Mutations in an antibody Fv designed against a phage tail protein

The target was a phage tail protein from Gammaproteobacteria, or possibly one domain of it. The site was a largely hydrophobic surface of helices and loops, rich in methionine, that included several charged residues and the C-terminus.

Target sequence: MAKVTELKKPIKRGEKEITSINFQEPNSGSLRGLELMAIMRMDVTQVRKLVPRISDITEAEFDTLCPADLASVCADVVGFFME

Starting Fv: VH: QVQLQESGPGLVKPSETLSLTCTVSGGSVRSRGATWGWIRQPPGKGLEWIGSIYAYGVTVYNPSLKSRVTISVDTSKNQFSLKMNSMTAADTAVYYCARVRSTIEKGGGIIYSSYFDYWGQGTLVTVSS VL: QSALTQPPSVSGAPGQRVAISCTGSSAKIGAGSNVHWYQQLPRTAPKLLIYGSNKRASGVPDRFSGSQSGTSASLVITGLQPEDEADYFCQSTPLGTLITVFGTGTKVTVL

A model of the two together, with the target as the first chain:
């Protein structure tokens, strides 16, 4: 079950702009070693570790998100733990 | 339609460990996003949440009970369970298992919902010598 | 851990309106988290009545409605019926802790 997060402030990748992030559904491999309770509470440090495992976005690119986009990304990632 | 049924002893001696199971039918205990909870109610009193187990085995416990509670899932039996150590008379209650539904909505902010949409019938556990 | 506060009891005659409040600290209710309501008929398990602050569960009559403002939520029963005599509990699970808190419970009596 994939999810798409639209960004208010695009991520710059060279001369290209990324306006949305496509997240793949996590599995036990992509979650390995992470603090899952912290992710469910929207802990930014843990979400930052998960995002590169389930999308094309690097940790460095994650670090450029504006506060509104950060909140949106965290909510969509946590949504994978829910029905 | 998911159905839940608690099972376990109705009588537990003081200081011993309570062990209850909840059998899930009409659905999988491990379905995507499945979350399960335990709630208790002392006779004539209100509801007290004990804990919940979320997807990927993440558990959250009532802070007042956390040191003596364990919730786990057994996929092979389609069950989830509660263990509670060091039982006392104050732990006498009806124990319920329940299914948890959780949602996050985006909009003018983040809106979180987490609630118990299906409940078992409950099982009375009496702590007595 | 403290419970959400509800009045111990409310009463009304058949056909009347009753309202049940549910309040708590901002750490327990209202901080981006919805309030849910359960009906518990005598000697039965609780049943989901209202979720998401204002949405009725399947099969719940439209005389039951819920609302939330800040740290306060309300369950309203209009057209009160004898079968509505039960205990009612509110509940919240704040996102920041994921610690579930039930209200103290309200007994509704139909006169």
């Amino acid at each position: 079950m994939a999810k798409v997060t639209e960004l208010k402030k695009p991520i710059k990748r060279g001369e290209k702009e990324i306006t949305s992030i496509n997240f793949q559904e996590p599995n036990s491999g992509s979650l390995r070693g992470l603090e899952l309770m912290a992710i469910m509470r929207m802990d930014v440090t843990q979400v930052r570790k998960l995002v590169p495992r389930i999308s094309d976005i690097t940790e460095a690119e994650f670090d450029t998100l504006c506060p509104a986009d950060l909140a949106s990304v965290c909510a969509d990632v946590v949504g994978f733990f829910m029905e | 339609q998911v159905q839940l049924q608690e099972s376990g002893p109705g009588l537990v001696k003081p200081s011993e460990t309570l062990s209850l199971t909840c059998t899930v039918s009409g659905g999988s205990v491990r379905s995507r996003g499945a979350t399960w909870g335990w709630i208790r109610q002392p006779p004539g009193k209100g509801l007290e949440w004990i804990g919940s187990i979320y997807a990927y085995g993440v558990t959250v416990y009532n802070p007042s009970l956390k040191s003596r509670v364990t919730i786990s899932v057994d996929t092979s039996k389609n069950q989830f369970s509660l263990k509670m150590n060091s039982m006392t008379a104050a732990d006498t209650a009806v124990y319920y298992c329940a299914r948890v539904r959780s949602t996050i909505e985006k909009g003018g902010g983040i809106i979180y919902s987490s609630y118990f949409d299906y409940w078992g019938q409950g099982t009375l556990v009496t702590v007595s010598s | 851990q403290s419970a959400l506060t509800q009045p111990p009891s409310v009463s009304g005659a058949p056909g009347q309106r009753v309202a049940i409040s549910c309040t708590g600290s901002s750490a327990k209710i209202g901080a981006g988290s919805n309030v849910h309501w359960y009906q518990q008929l005598p000697r039965t398990a609780p049943k989901l009545l209202i979720y998401g602050s204002n949405k009725r569960a399947s099969g719940v009559p439209d005389r039951f409605s819920g609302s939330q403002s800040g740290t306060s939520a309300s369950l309203v029963i209009t057209g009160l019926q004898p079968e509505d005599e039960a205990d009612y509990f509110c509940q919240s699970t704040p996102l920041g802790t994921l610690i579930t808190v039930f209200g103290t419970g309200t007994k509704v009596t139909v006169l």

All structures and outcomes here were computed, and no binding was measured. Numbering is sequential along each chain; binder residues are marked VH or VL, and unmarked residues belong to the target.

In the starting model, CDR-H2 lay against Leu31, Leu36, Met37, Met40 and Phe81, CDR-H3 covered Met42, Val78 and Met82, and CDR-L3 met Met40 through Met42. Salt bridges joined VH Arg32 to Glu25, VH Arg101 to Glu83 and VH Lys106 to Asp76. Each mutant was built on and compared with the template, the best design so far.

VH Lys106 to Asp with VH Tyr112 to Glu was predicted to be severely damaging. The lysine had paired with Asp76 and the tyrosine had rested on Met82. The mutant could not be placed reliably, so repulsion from Asp76 and a charge against methionine were only plausible explanations.

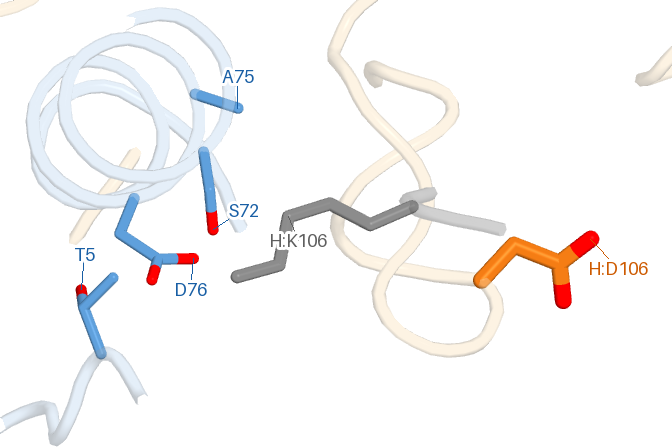
VH Lys106 (gray) to Asp (orange), overlaid on the template's pose, with target Ser72, Ala75 and Asp76 in blue. In every panel, a dashed line is a polar contact in that particular model; the text goes by what most predictions agree on, which may be fewer bonds.

With VH Ser31 to Arg and VH Ala55 to Arg, the modelled interface improved, and this mutant became the template. VH Arg55 kept alanine's contact with Phe81 while adding a salt bridge to Glu25 and a hydrogen bond to the Phe80 backbone. VH Ser31 had grazed Glu83, and its replacement found no stable partner. The contacts pointed to VH Arg55, though neither mutation was tested alone.

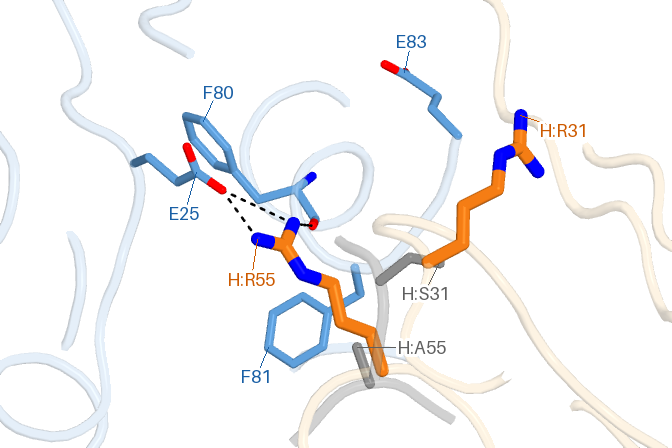
VH Ala55 to Arg and VH Ser31 to Arg, with Glu25, Phe80, Phe81 and Glu83.

VH Arg32 to Tyr plus VH Lys106 to Arg was predicted to weaken binding. The tyrosine gave up Met1 and the Glu25 salt bridge, which a neutral ring cannot form. VH Arg106 still bonded to Ser72 and Asp76 but no longer lay against Ala75.

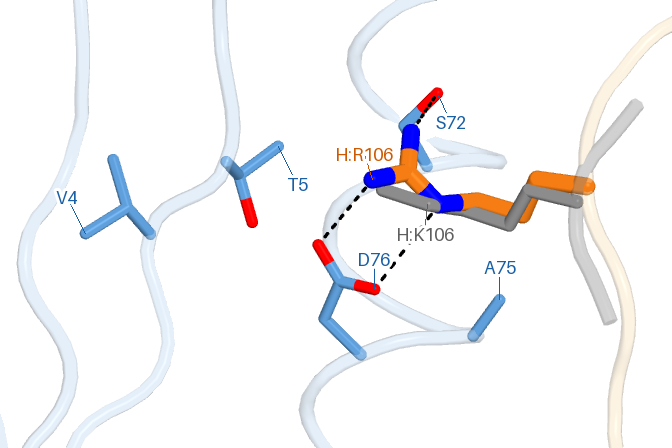
VH Lys106 to Arg beside Ser72, Ala75 and Asp76.

For VH Arg55 to Tyr, VH Ile104 to Leu and VH Tyr112 to Phe together, predicted binding was weaker. The leucine exchanged Met42 for Val78, and the phenylalanine stayed on Met82. VH Tyr55 lost arginine's hold on Glu25, Phe80 and Phe81, which probably outweighed gains elsewhere, including a salt bridge from VH Arg31 to Glu83.

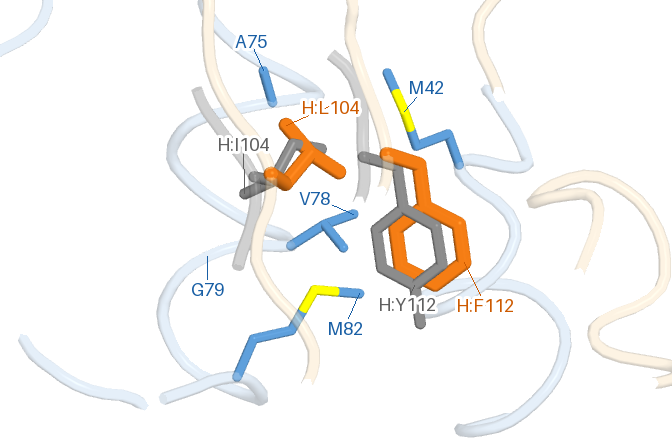
VH Ile104 to Leu and VH Tyr112 to Phe among Met42, Ala75, Val78 and Met82.

After VH Val58 to Leu and VH Tyr112 to Arg, the modelled interface deteriorated. Leucine touched Leu36, Met37 and Met40 as valine had, while arginine kept Met82 and added a hydrogen bond to the Met40 backbone. These contacts did not explain the decline.

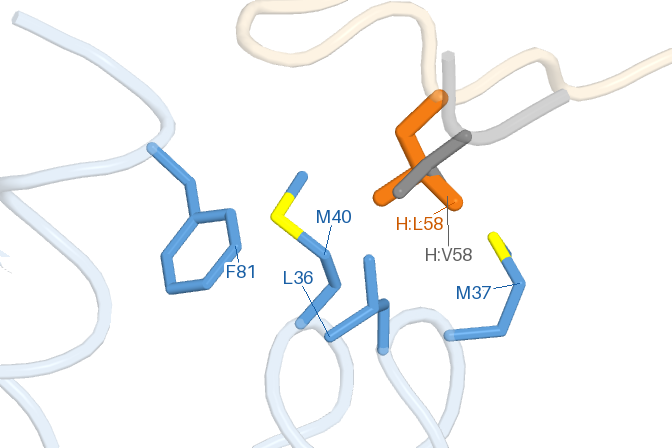
VH Val58 to Leu with Leu36, Met37 and Met40.

VH Gly33 to Ala with VH Lys106 to Glu was predicted to be damaging. The alanine, like the glycine, only skimmed the C-terminus. Glutamate preserved the Ser72 hydrogen bond but lost the Asp76 salt bridge, suggesting that hydrogen bonding could not stand in for the positive charge.

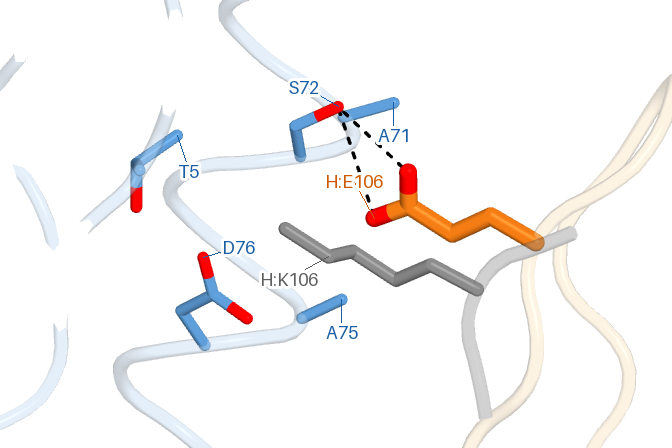
VH Lys106 to Glu near Ser72, Ala75 and Asp76.

VH Tyr56 to Arg and VH Ser102 to Val gave weaker predicted binding. Arginine reached Glu25 and kept Phe81 but left Leu31; valine stayed on Met82 but lost a backbone hydrogen bond to Glu83. An extra salt bridge apparently did not repay those losses.

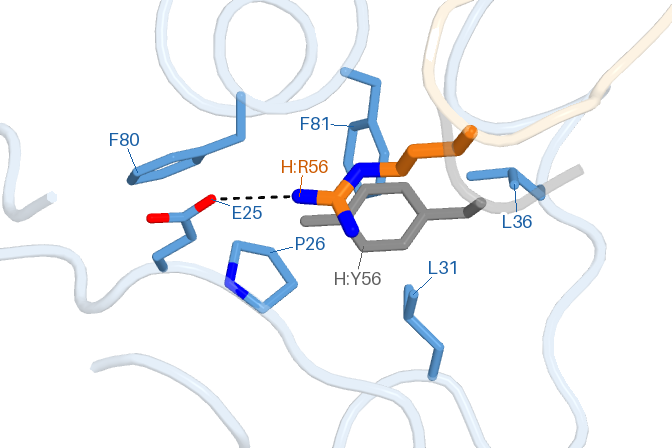
VH Tyr56 to Arg with Glu25, Leu31 and Phe81.

VH Tyr56 to Asp, paired with VH Thr103 to Trp, was also predicted to weaken binding. The short, charged aspartate lost Leu31 and scarcely reached Phe81, both of which the aromatic ring had covered. Tryptophan, despite its size, merely traded a glancing contact with Met82 for one with Glu83.

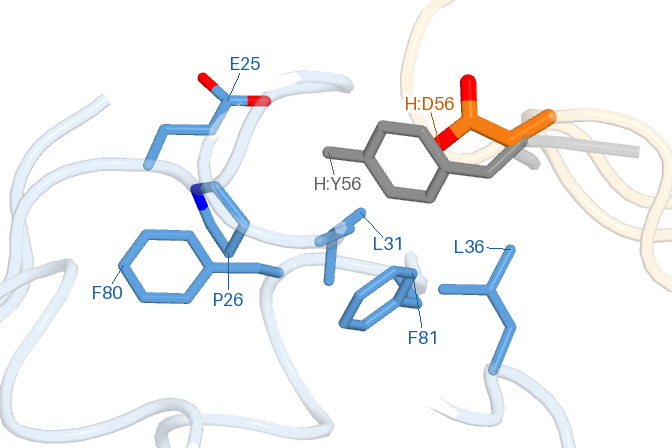
VH Tyr56 to Asp with Glu25, Leu31 and Phe81.

With VH Ser102 to Ala, VL Thr93 to Leu and VL Gly96 to Pro, predicted binding was stronger, and all three entered the template. Their own contacts were unchanged: alanine held Met82 and the Glu83 backbone, leucine had no stable partner, and proline brushed Arg41. Elsewhere, VH Ile110 gained Met42, while VH Arg32 approached the like-charged Lys3. Altered loop shape or stiffness may have helped, but no single mutation could be credited.

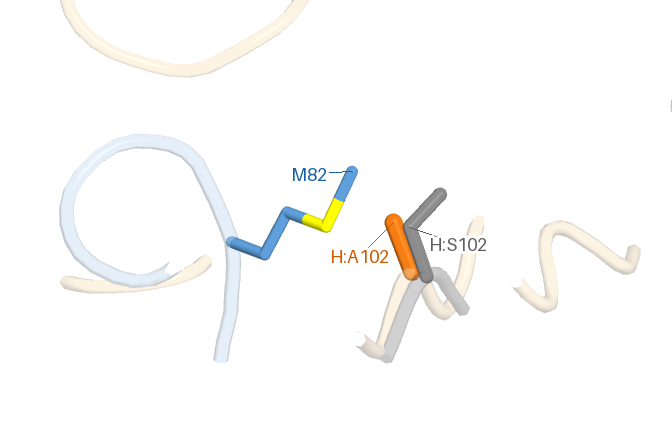
VH Ser102 to Ala beside Met82.

VH Arg55 to Gln with VL Asn34 to Tyr was predicted to be damaging. Glutamine stayed on Phe81 and formed a backbone hydrogen bond with it, but lost arginine's bonds to Glu25 and Phe80. VL position 34 remained disengaged. Among other shifts, the bond between VH Ala102 and Glu83 disappeared, so lost charge may not have been the only cost.

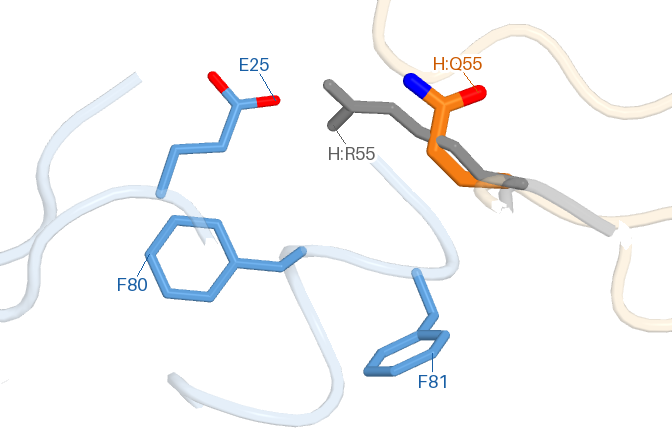
VH Arg55 to Gln with Glu25, Phe80 and Phe81.

VH Tyr112 to Leu plus VL Thr97 to Asn was predicted to be tolerated, with no clear gain, and the template was kept. The tyrosine had by now contacted Met42, Val78, Met82 and the Met40 backbone; leucine retained only Met82. Asparagine lost threonine's backbone hydrogen bond to Arg41. The missing contacts therefore seemed dispensable.

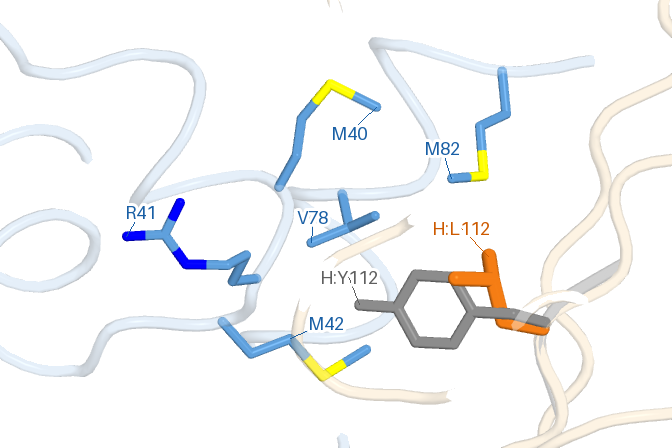
VH Tyr112 to Leu among Met40, Met42, Val78 and Met82.

When VH Arg32 to Tyr was combined with VH Ile110 to Phe, the modelled interface deteriorated. Phenylalanine covered Met42, Ala71 and Ala75 just as isoleucine had. The tyrosine escaped Lys3 but again forfeited the Glu25 salt bridge, the likelier cause.

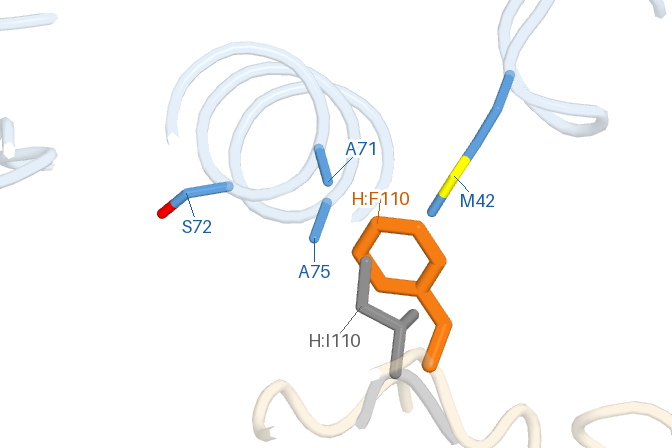
VH Ile110 to Phe with Met42, Ala71 and Ala75.

VH Tyr112 to Met with VH Ser114 to Ala was predicted to be advantageous, and both were carried forward. Methionine kept only Met82 of the tyrosine's partners, and VH position 114 made no lasting contact before or after. Any benefit was probably indirect: VH Tyr56 gained a hydrogen bond to the Pro26 backbone, and VH Arg32 no longer sat near Lys3.

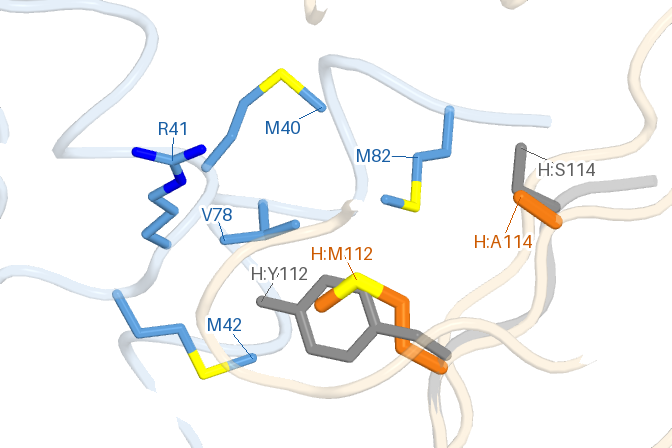
VH Tyr112 to Met and VH Ser114 to Ala, with Met40, Met42, Val78 and Met82.

VH Tyr115 to Arg and VL Ser33 to Thr left predicted binding weaker. Neither position engaged the target in either model. The bond from VH Tyr56 to Pro26 vanished, but the contacts offered no direct explanation.

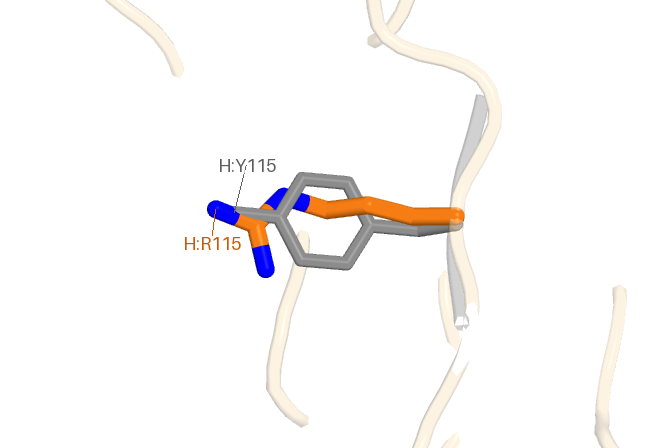
VH Tyr115 to Arg, with no target residue near enough to draw.

VH Thr35 to Ile with VH Gly108 to Pro was predicted to weaken binding. Isoleucine settled against Met82, whereas threonine had only brushed Phe81. Proline, like glycine, stayed off the target, but its rigidity may have distorted CDR-H3, where VH Ala102 lost its Glu83 bond and VH Ile110 left Met42.

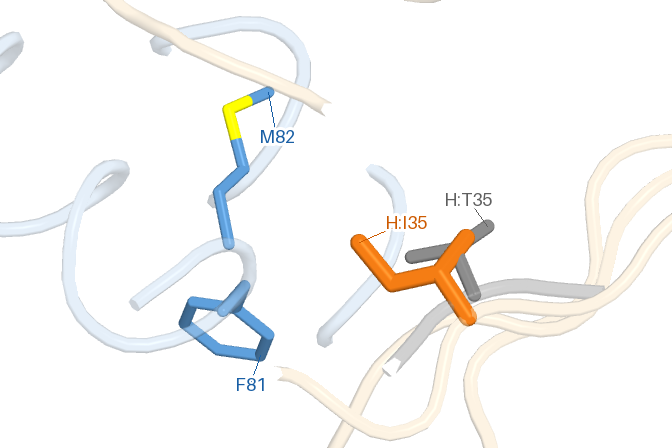
VH Thr35 to Ile beside Phe81 and Met82.

With VH Tyr56 to Leu and VH Lys106 to Arg, the modelled interface deteriorated sharply. Arginine reproduced lysine's contacts, while leucine kept Phe81 but lost Leu31 and the Pro26 hydrogen bond. VH Arg32 also parted from Glu25, and VL Leu98 from Arg41. Hydrophobicity alone seemed insufficient at VH position 56, although the arginine could have contributed.

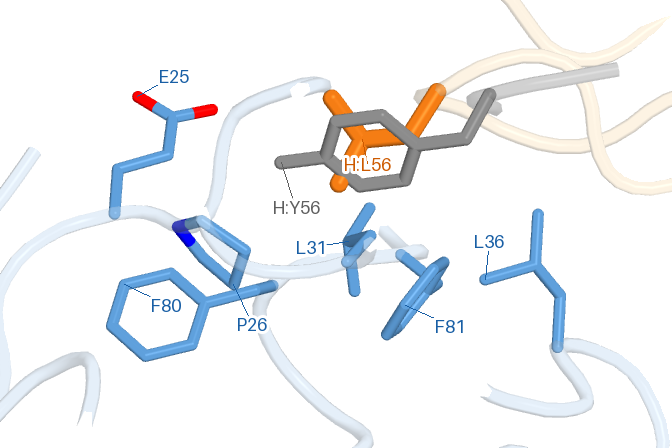
VH Tyr56 to Leu with Pro26, Leu31 and Phe81.

For VH Ile104 to Val with VL Asn34 to Tyr, predicted binding was weaker. The smaller valine kept Ala75 and Met82 but lost Met42 and Val78, perhaps underfilling this hydrophobic patch. It gained a backbone hydrogen bond to Glu83 as VH Ala102 lost its own. The VL tyrosine again found no partner.

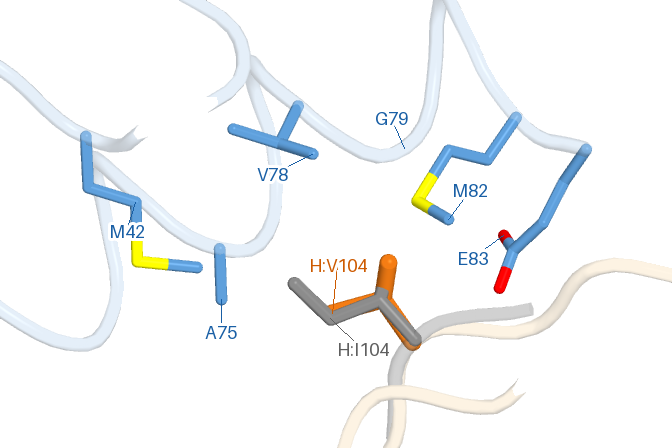
VH Ile104 to Val among Met42, Ala75, Val78 and Met82.

VH Tyr56 to Asn with VH Ile110 to Arg was predicted to be severely damaging. The original residues had covered Leu31 and Phe81, and Met42, Ala71 and Ala75, respectively. Polar replacements presumably suited neither patch, but no dependable binding geometry emerged to confirm this.

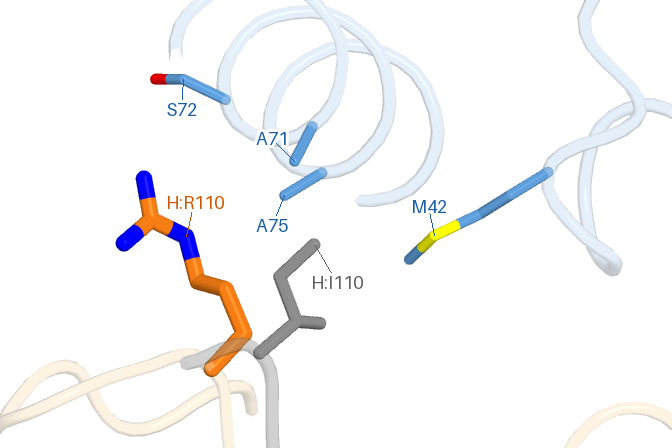
VH Ile110 to Arg, overlaid on the template's pose, with Met42, Ala71 and Ala75.

The best design carried VH Ser31 to Arg, VH Ala55 to Arg, VH Ser102 to Ala, VH Tyr112 to Met, VH Ser114 to Ala, VL Thr93 to Leu and VL Gly96 to Pro. Its modelled interface was greatly improved over the start and was predicted with moderate confidence.

Final Fv: VH: QVQLQESGPGLVKPSETLSLTCTVSGGSVRRRGATWGWIRQPPGKGLEWIGSIYRYGVTVYNPSLKSRVTISVDTSKNQFSLKMNSMTAADTAVYYCARVRATIEKGGGIIMSAYFDYWGQGTLVTVSS VL: QSALTQPPSVSGAPGQRVAISCTGSSAKIGAGSNVHWYQQLPRTAPKLLIYGSNKRASGVPDRFSGSQSGTSASLVITGLQPEDEADYFCQSLPLPTLITVFGTGTKVTVL

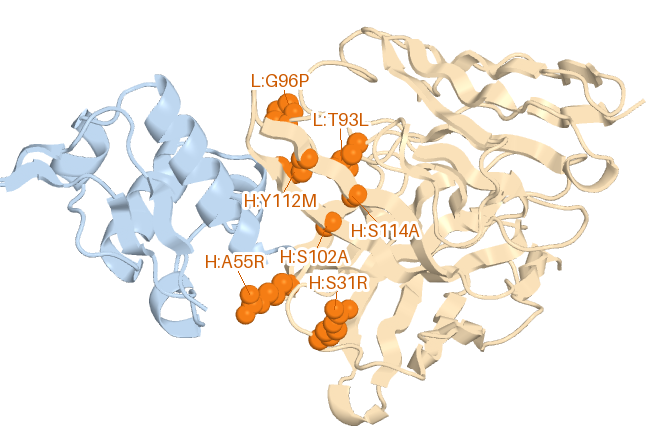
The final complex, with the target pale blue, the binder pale orange and the mutated side chains as orange spheres.

Overall, the predictions favored a hydrophobic center flanked by positive charges, with the caveat that mutations always came in groups. The preferred charges were VH Arg32 and VH Arg55 facing Glu25, and VH Lys106 facing Asp76. VH Tyr56 supplied both a ring for Leu31 and Phe81 and a hydrogen bond to Pro26. Nonpolar contact came from VH Tyr54, VH Val58, VH Val60 and VL Leu98 around Met37 and Met40, and from VH Ile104 and VH Ile110 at Met42 and Ala75. Against Met82, the models favored a small residue at VH 102 and an uncharged, hydrophobic one, not necessarily aromatic, at VH 112. They argued against acids at VH 106, removing either arginine from Glu25, replacing VH Tyr56, shortening VH Ile104 and putting charge on the hydrophobic patches.